# Designing a minibinder for a bacterial cyclophilin-like protein

The target is a bacterial cyclophilin-like domain-containing protein.

Target sequence: MHIKFTIDGATVEAVLEDNPTARDFASMLPMTAKFEDFHSTEKISYLSRKLSTEGATADYEANVWDITYYVPWGNLAIFYREYRPSRDLIKLGRITTGREALLRSSSFTATIESVEK

Starting binder sequence: GVSFRGIDFDAVDWDNVDVEELAEELLAEGVTPEEAAELARDLNDEFPEYTDTIKRLLHAFLALYRAQ

Predicted structure:
Amino acid sequence: MHIKFTIDGATVEAVLEDNPTARDFASMLPMTAKFEDFHSTEKISYLSRKLSTEGATADYEANVWDITYYVPWGNLAIFYREYRPSRDLIKLGRITTGREALLRSSSFTATIESVEK
Amino acid sequence: GVSFRGIDFDAVDWDNVDVEELAEELLAEGVTPEEAAELARDLNDEFPEYTDTIKRLLHAFLALYRAQ
């Protein structure tokens, strides 16, 4: 499934994983989300509700430009620098294009929506 | 168990903790925002029943840090 973020007129594209948690996130789209910088490694946004973690393996080592979900606080975490292995991360997807728009500001508001053909 | 900068988090009474006071201790020990964020995630792993309290602790620390 392809999604896009719109940030101050710039488009960021991503692809979602095929897992139950990523599908639950997709069910919330379209949405507006505020992202804030989290100690210079990731952009985080707290979701309005918790995502389903049924059948999820939550011990995922995040790669740069992954979109992840941190289970304890119910937030998206988009990594733009290496981060140590951490418990309770579930991979939702990966940023594929337009990555620089995520780095222009320490905080930003994005509209997030699915991409139809 | 979690210990950090001489603070024994296994000894914390999480049901009754004063998060502002504990955040002041972390600030006094020279903890940085990066270290506090890592610590908070380690504390969530060790004390999963107190994730909301640990989140309040982190935010209290960050507010104190920014106010300096």
């Amino acid at each position: 499934m392809h999604i896009k973020f719109t940030i101050d007129g710039a488009t960021v594209e991503a692809v979602l994983e095929d897992n139950p948690t990523a599908r639950d996130f997709a069910s919330m789209l379209p949405m507006t989300a505020k992202f804030e910088d989290f100690h210079s490694t990731e952009k985080i946004s707290y979701l309005s509700r918790k995502l389903s973690t049924e059948g999820a393996t939550a011990d995922y080592e995040a790669n740069v430009w992954d979109i992840t979900y941190y289970v304890p606080w119910g937030n998206l975490a988009i990594f733009y620098r290496e981060y140590r292995p951490s418990r309770d991360l579930i991979k939702l997807g990966r940023i594929t294009t337009g990555r620089e728009a995520l780095l222009r500001s320490s905080s930003f508001t994005a509209t997030i929506e699915s991409v139809e053909k | 168990g979690v210990s950090f900068r001489g603070i024994d988090f296994d000894a914390v009474d999480w049901d009754n903790v004063d998060v502002e006071e504990l955040a002041e201790e972390l600030l006094a020990e020279g903890v940085t925002p990066e270290e506090a964020a890592e610590l908070a995630r380690d504390l969530n792993d060790e004390f999963p029943e107190y994730t909301d309290t640990i989140k309040r602790l982190l935010h209290a620390f960050l507010a104190l840090y920014r106010a300096q």

All structures and outcomes here are computed predictions, not laboratory measurements.

## 1. E38L

The starting binder is the first reference, the design to beat. The model cannot place it reliably on the target, so its Glu38, in helix 2, has no known partners. What does leucine do there?

Prediction: The replacement is predicted to be helpful, and this mutant becomes the reference. Leu38 rests against the target's His39, Tyr83 and Arg84, and its backbone hydrogen-bonds to Arg84. A nonpolar side chain probably suits these rings better than a carboxylate does.

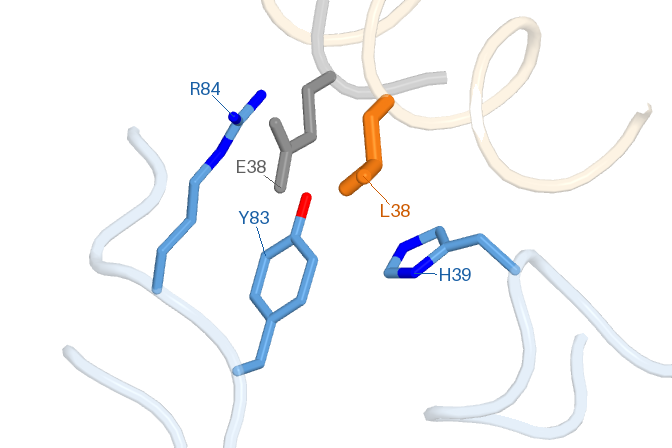
E38L beside target His39, Tyr83 and Arg84, with the old side chain gray, the new one orange and target residues blue. In every panel, a dashed line is a polar contact in that particular model; some don't hold up in repeat predictions, and the text doesn't count them.

## 2. D45Q and K55T

Binder Asp45, in helix 2, touches the target's Arg87 and makes a backbone hydrogen bond to it, but lies near the like-charged Asp88. Binder Lys55, in helix 3, lies against target Tyr46 and Trp73. What if both change?

Prediction: The pair is predicted to destabilize the complex severely, leaving no dependable binding mode. Any relief of charge repulsion seems outweighed, though neither replacement can be blamed individually.

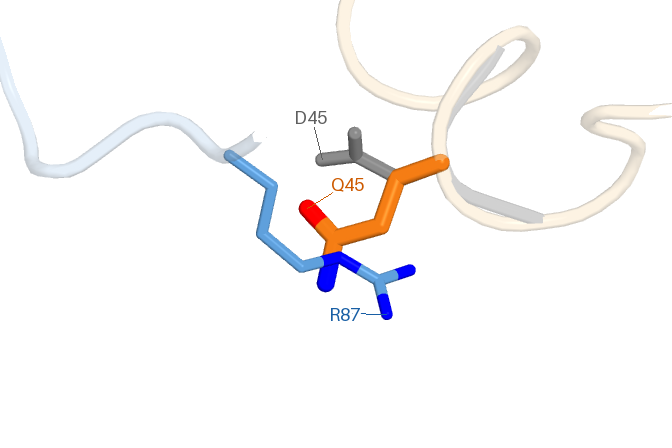
D45Q near target Arg87, overlaid on the reference's pose.

## 3. N44T

Asn44, in binder helix 2, hydrogen-bonds to the target's Tyr70 and touches Trp73. Can threonine stand in?

Prediction: This mutant comes out far behind in the prediction, and its placement is uncertain. The shorter threonine may miss Tyr70, a loss that this reference seems unable to absorb.

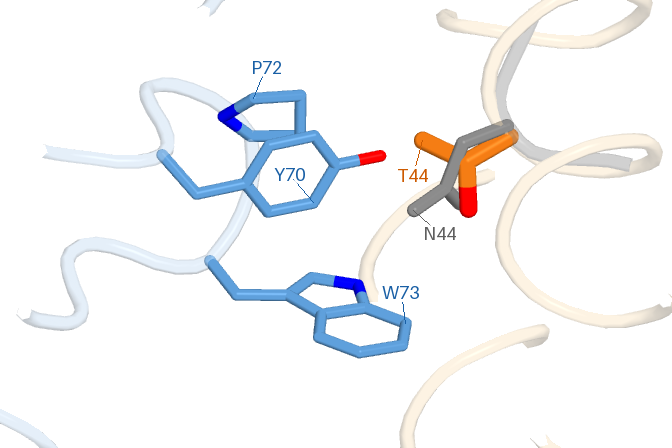
N44T with target Tyr70, Pro72 and Trp73, overlaid on the reference's pose.

## 4. K55Q

Binder Lys55 lies along the target's Tyr46 and Trp73. How does glutamine fare in its place?

Prediction: The change is computed to be strongly unfavorable, with no trustworthy docking. Lysine offers aromatic rings both a long hydrocarbon stem and a positive tip, and the shorter, neutral glutamine probably cannot reproduce that fit.

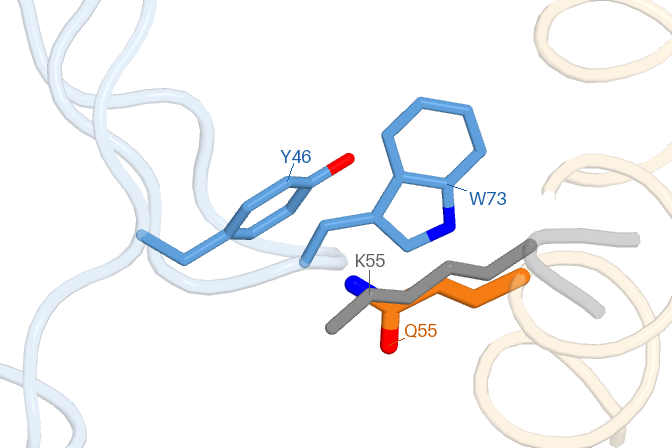
K55Q beside target Tyr46 and Trp73.

## 5. A37Y

Ala37, in binder helix 2, sits against the target's Phe38 and His39. What happens with an aromatic ring here?

Prediction: Tyrosine is predicted to be harmful, and the model no longer settles on a binding mode. The space that holds alanine's methyl group is probably too tight for a ring.

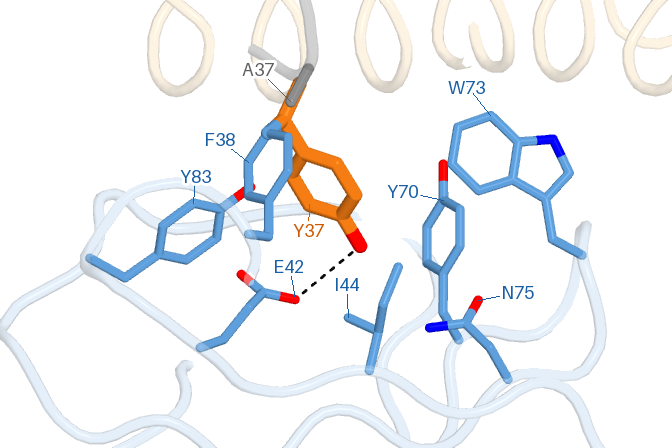
A37Y among target residues including Phe38, Tyr70, Trp73 and Tyr83.

## 6. E34V and A37H

In binder helix 2, Glu34 touches the target's His39, while Ala37 meets both Phe38 and His39. What do valine and histidine do together?

Prediction: They are predicted to be highly deleterious, leaving the binder's position unresolved. Histidine may crowd the site as tyrosine seemed to, but the loss of the acid at 34 could also contribute.

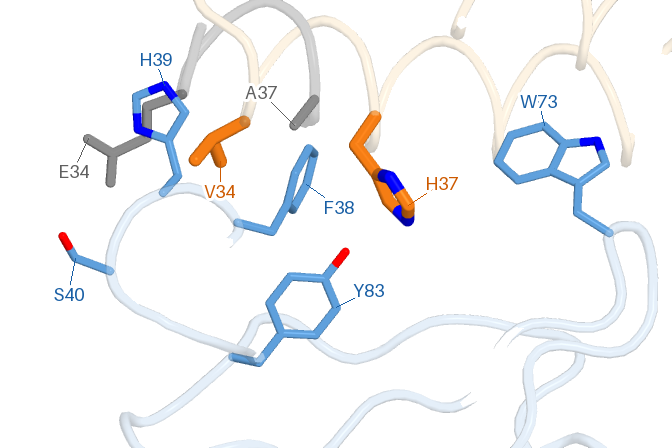
E34V and A37H near target Phe38, His39 and Ser40.

## 7. L38I

The binder's Leu38 contacts target His39, Tyr83 and Arg84. Does its isomer serve as well?

Prediction: Isoleucine comes out behind in the prediction, without a reliable placement. Shape seems to matter as well as hydrophobicity, since isoleucine branches closer to the backbone and is somewhat less suited to a helix.

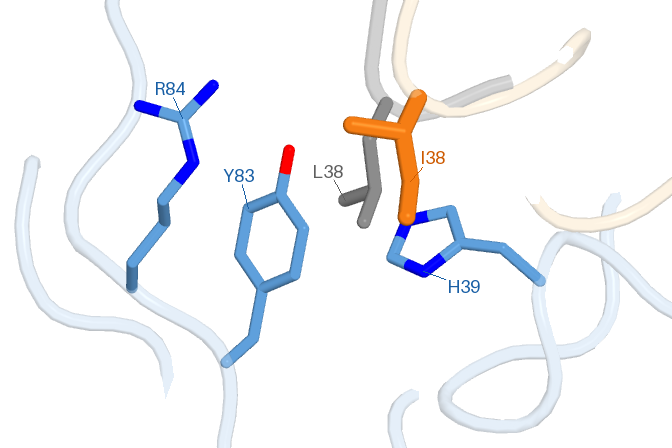
L38I beside target His39, Tyr83 and Arg84.

## 8. N44D

Binder Asn44 hydrogen-bonds to target Tyr70 and leans on Trp73. What if its amide becomes an acid?

Prediction: Aspartate is predicted to destabilize the complex greatly, and no convincing arrangement emerges. The size hardly changes, so the likely cost is burying a negative charge among aromatic rings, or losing a hydrogen-bond donor.

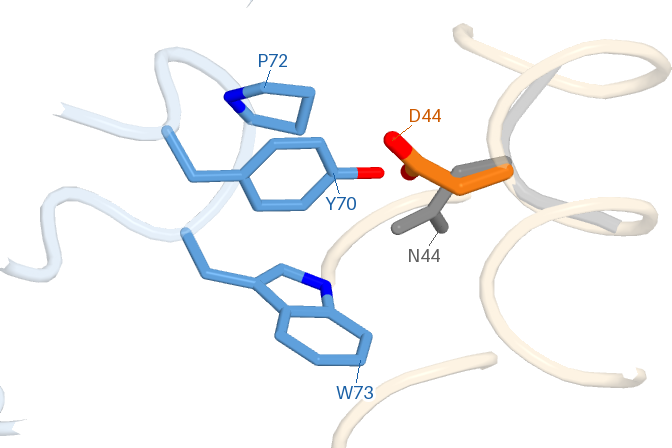
N44D with target Tyr70, Pro72 and Trp73, overlaid on the reference's pose.

## 9. I54V

Ile54, in binder helix 3, only grazes the target's Trp73. What does trimming it to valine do?

Prediction: The replacement is predicted to be neutral, and the reference keeps isoleucine. Valine brushes Trp73 just as lightly, suggesting that this position adds little to the interface.

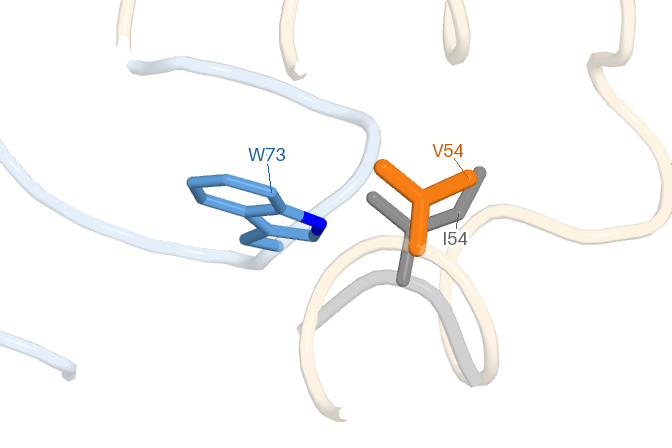
I54V beside target Trp73.

## 10. K55L

Binder Lys55 rests on the rings of target Tyr46 and Trp73. How does a purely nonpolar side chain compare?

Prediction: Leucine is computed to be unfavorable, though less so than glutamine, and the docking becomes uncertain. Hydrocarbon may recover part of lysine's contribution, but its reach or charge appears to matter too.

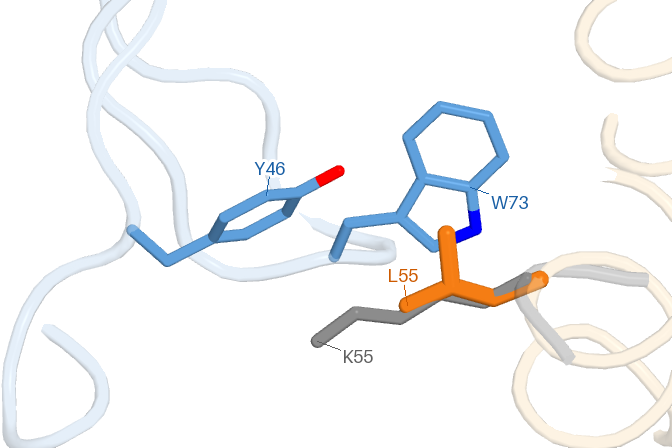
K55L beside target Tyr46 and Trp73.

## 11. E34D and T51P

Binder Glu34 touches the target's His39. Thr51, early in binder helix 3, contacts target Pro72 and makes a backbone hydrogen bond to Trp73. What follows from a shorter acid and a proline?

Prediction: This mutant comes out far ahead in the prediction and becomes the reference, carrying both replacements forward. Asp34 and Pro51 keep the same partners, so the contacts do not explain the gain. Proline may stiffen the start of the helix, but neither replacement is tested alone.

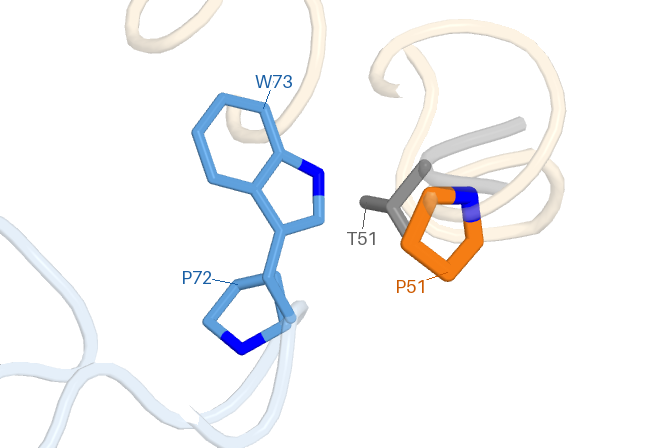
T51P beside target Pro72 and Trp73.

## 12. R41G and P51F

Arg41, in binder helix 2, lies against the target's Phe38 and Tyr70 and forms a salt bridge with Glu42. Binder Pro51 meets target Pro72 and bonds to Trp73 through its backbone. What if they become glycine and phenylalanine?

Prediction: The combination is predicted to be very harmful, and the binder loses its defined placement. Glycine removes the salt bridge and may loosen the helix, while phenylalanine may crowd Pro72. Their effects cannot be separated.

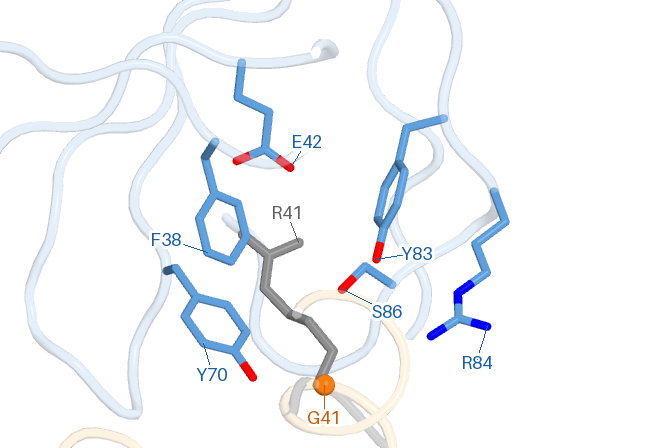
R41G near target Phe38, Glu42 and Tyr70, overlaid on the reference's pose.

## 13. L58Y

Leu58, in binder helix 3, touches the target's Phe38 and Trp73. How does tyrosine do here?

Prediction: Tyrosine is predicted to stabilize the complex, and the mutant takes over as the reference. Tyr58 keeps both partners, probably giving their rings a broader surface. Elsewhere, binder Asp34 gains a hydrogen bond to target Ser40 and binder Leu38 regains contact with target His39, so a subtle reseating may contribute.

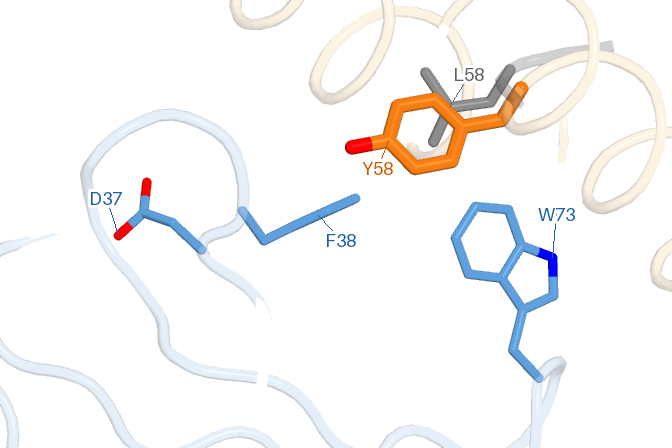
L58Y beside target Asp37, Phe38 and Trp73.

## 14. R41F

Binder Arg41 combines contact with target Phe38 and Tyr70 with a salt bridge to Glu42. What does phenylalanine make of this site?

Prediction: The replacement is predicted to be strongly deleterious. Phe41 still touches Phe38 and Tyr70 and also reaches target Tyr83, but the salt bridge is gone, as is the bond from binder Asp34 to target Ser40. Extra ring contact apparently cannot make up for leaving Glu42 without its partner.

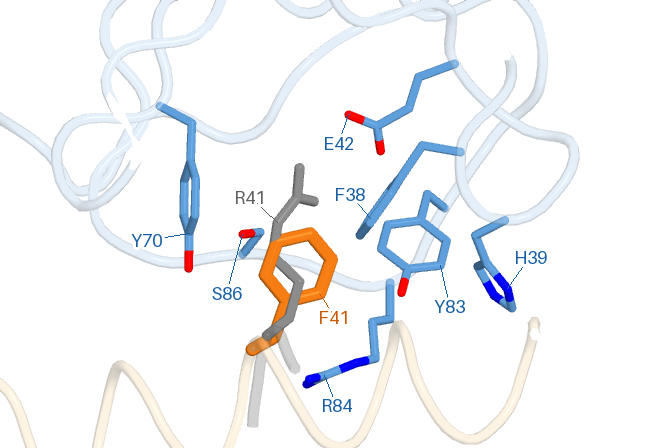
R41F among target residues including Phe38, Glu42, Tyr70 and Tyr83.

## 15. D34L and R41S

Binder Asp34 touches target His39 and hydrogen-bonds to Ser40, while binder Arg41 pairs with target Glu42 beside Phe38 and Tyr70. What do leucine and serine bring?

Prediction: Together they are computed to be highly unfavorable, yielding no credible binding mode. Leucine's side chain cannot hydrogen-bond and serine cannot form a salt bridge, so either loss, or both, may be responsible.

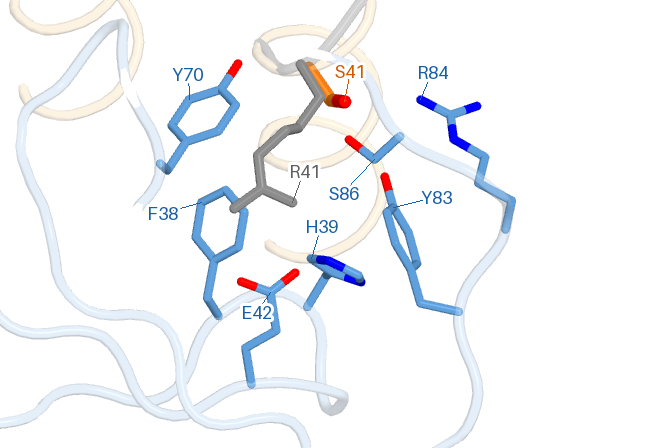
R41S near target Phe38, Glu42 and Tyr70, overlaid on the reference's pose.

## 16. N44T

The reference now carries Asp34, Pro51 and Tyr58. Its Asn44 hydrogen-bonds to target Tyr70 and touches Pro72 and Trp73. How does threonine fare in this setting?

Prediction: This time it is predicted to be harmless, though no improvement, so asparagine stays. Thr44 touches Pro72 and hydrogen-bonds to Trp73 instead of Tyr70. Binder Pro51 loses its backbone bond to Trp73, while binder Asp45 regains one to target Arg87. The improved interface may be able to accommodate a rearrangement that the earlier one could not.

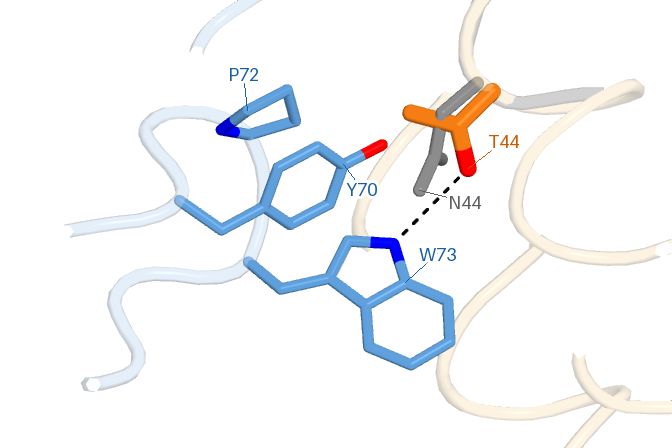
N44T beside target Tyr70, Pro72 and Trp73.

## 17. R41A and H59W

Binder Arg41 meets target Phe38, Tyr70 and Glu42. His59, in binder helix 3, touches and hydrogen-bonds to target Tyr46. What happens when the first shrinks and the second grows?

Prediction: The mutant falls far behind in the prediction, with no settled position, and is not kept. Losing the salt bridge could be enough to explain this, so tryptophan's own effect remains unknown.

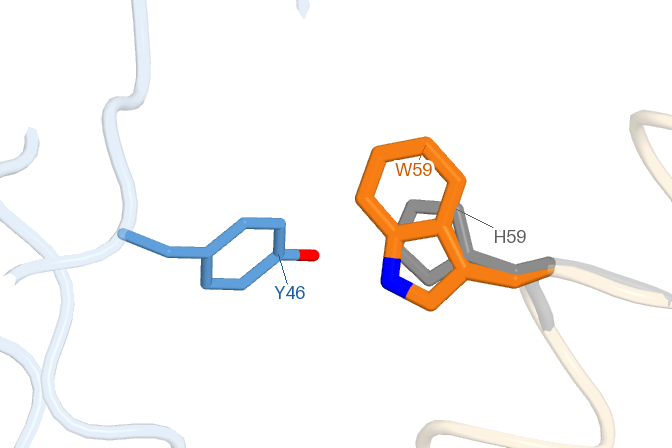
H59W beside target Tyr46, overlaid on the reference's pose.

## The resulting design

The best design is mutant 13, which combines E34D, E38L, T51P and L58Y. It comes out far ahead of the start in the prediction, and its interface is modelled with confidence.

Final binder sequence: GVSFRGIDFDAVDWDNVDVEELAEELLAEGVTPDEAALLARDLNDEFPEYPDTIKRLYHAFLALYRAQ

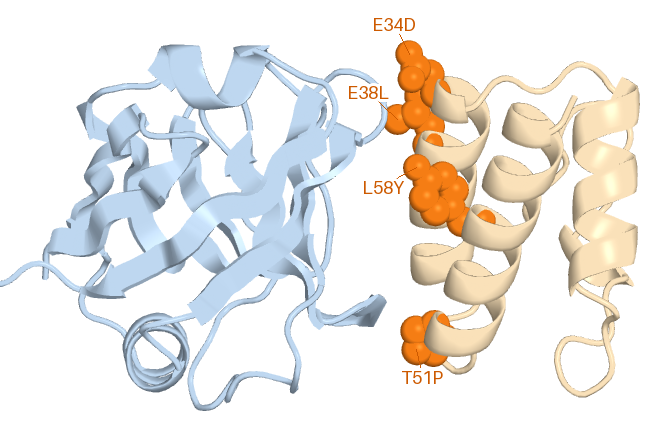
The final complex, with the target pale blue, the binder pale orange and side chains that differ from the start as orange spheres.

## What does this target want from a binder?

The predictions favor helices 2 and 3 of the binder covering the target's aromatic Phe38, Tyr46, Tyr70, Trp73 and Tyr83. On helix 2, they favor leucine at 38, a small alanine at 37, and arginine at 41 to pair with target Glu42. Position 44 suits neutral, polar asparagine, with threonine tolerated only in the improved design. On helix 3, they favor lysine at 55 and tyrosine at 58, both against target Trp73, while 54 accepts isoleucine or valine.

Asp34 and Pro51 of the binder are favored as a pair. The modelled interface also includes a salt bridge from binder Asp42 to target Arg84, a hydrogen bond from binder His59 to target Tyr46, and contacts from binder Ala40 to target Trp73 and binder Asp45 to target Arg87, though no mutant isolates their value.

The predictions argue against bulky rings at binder position 37, glutamate or isoleucine at 38, aspartate at 44, and glutamine or leucine at 55. They also argue for leaving Arg41 alone, since every mutant lacking it is computed to be much worse, even one that adds aromatic contact.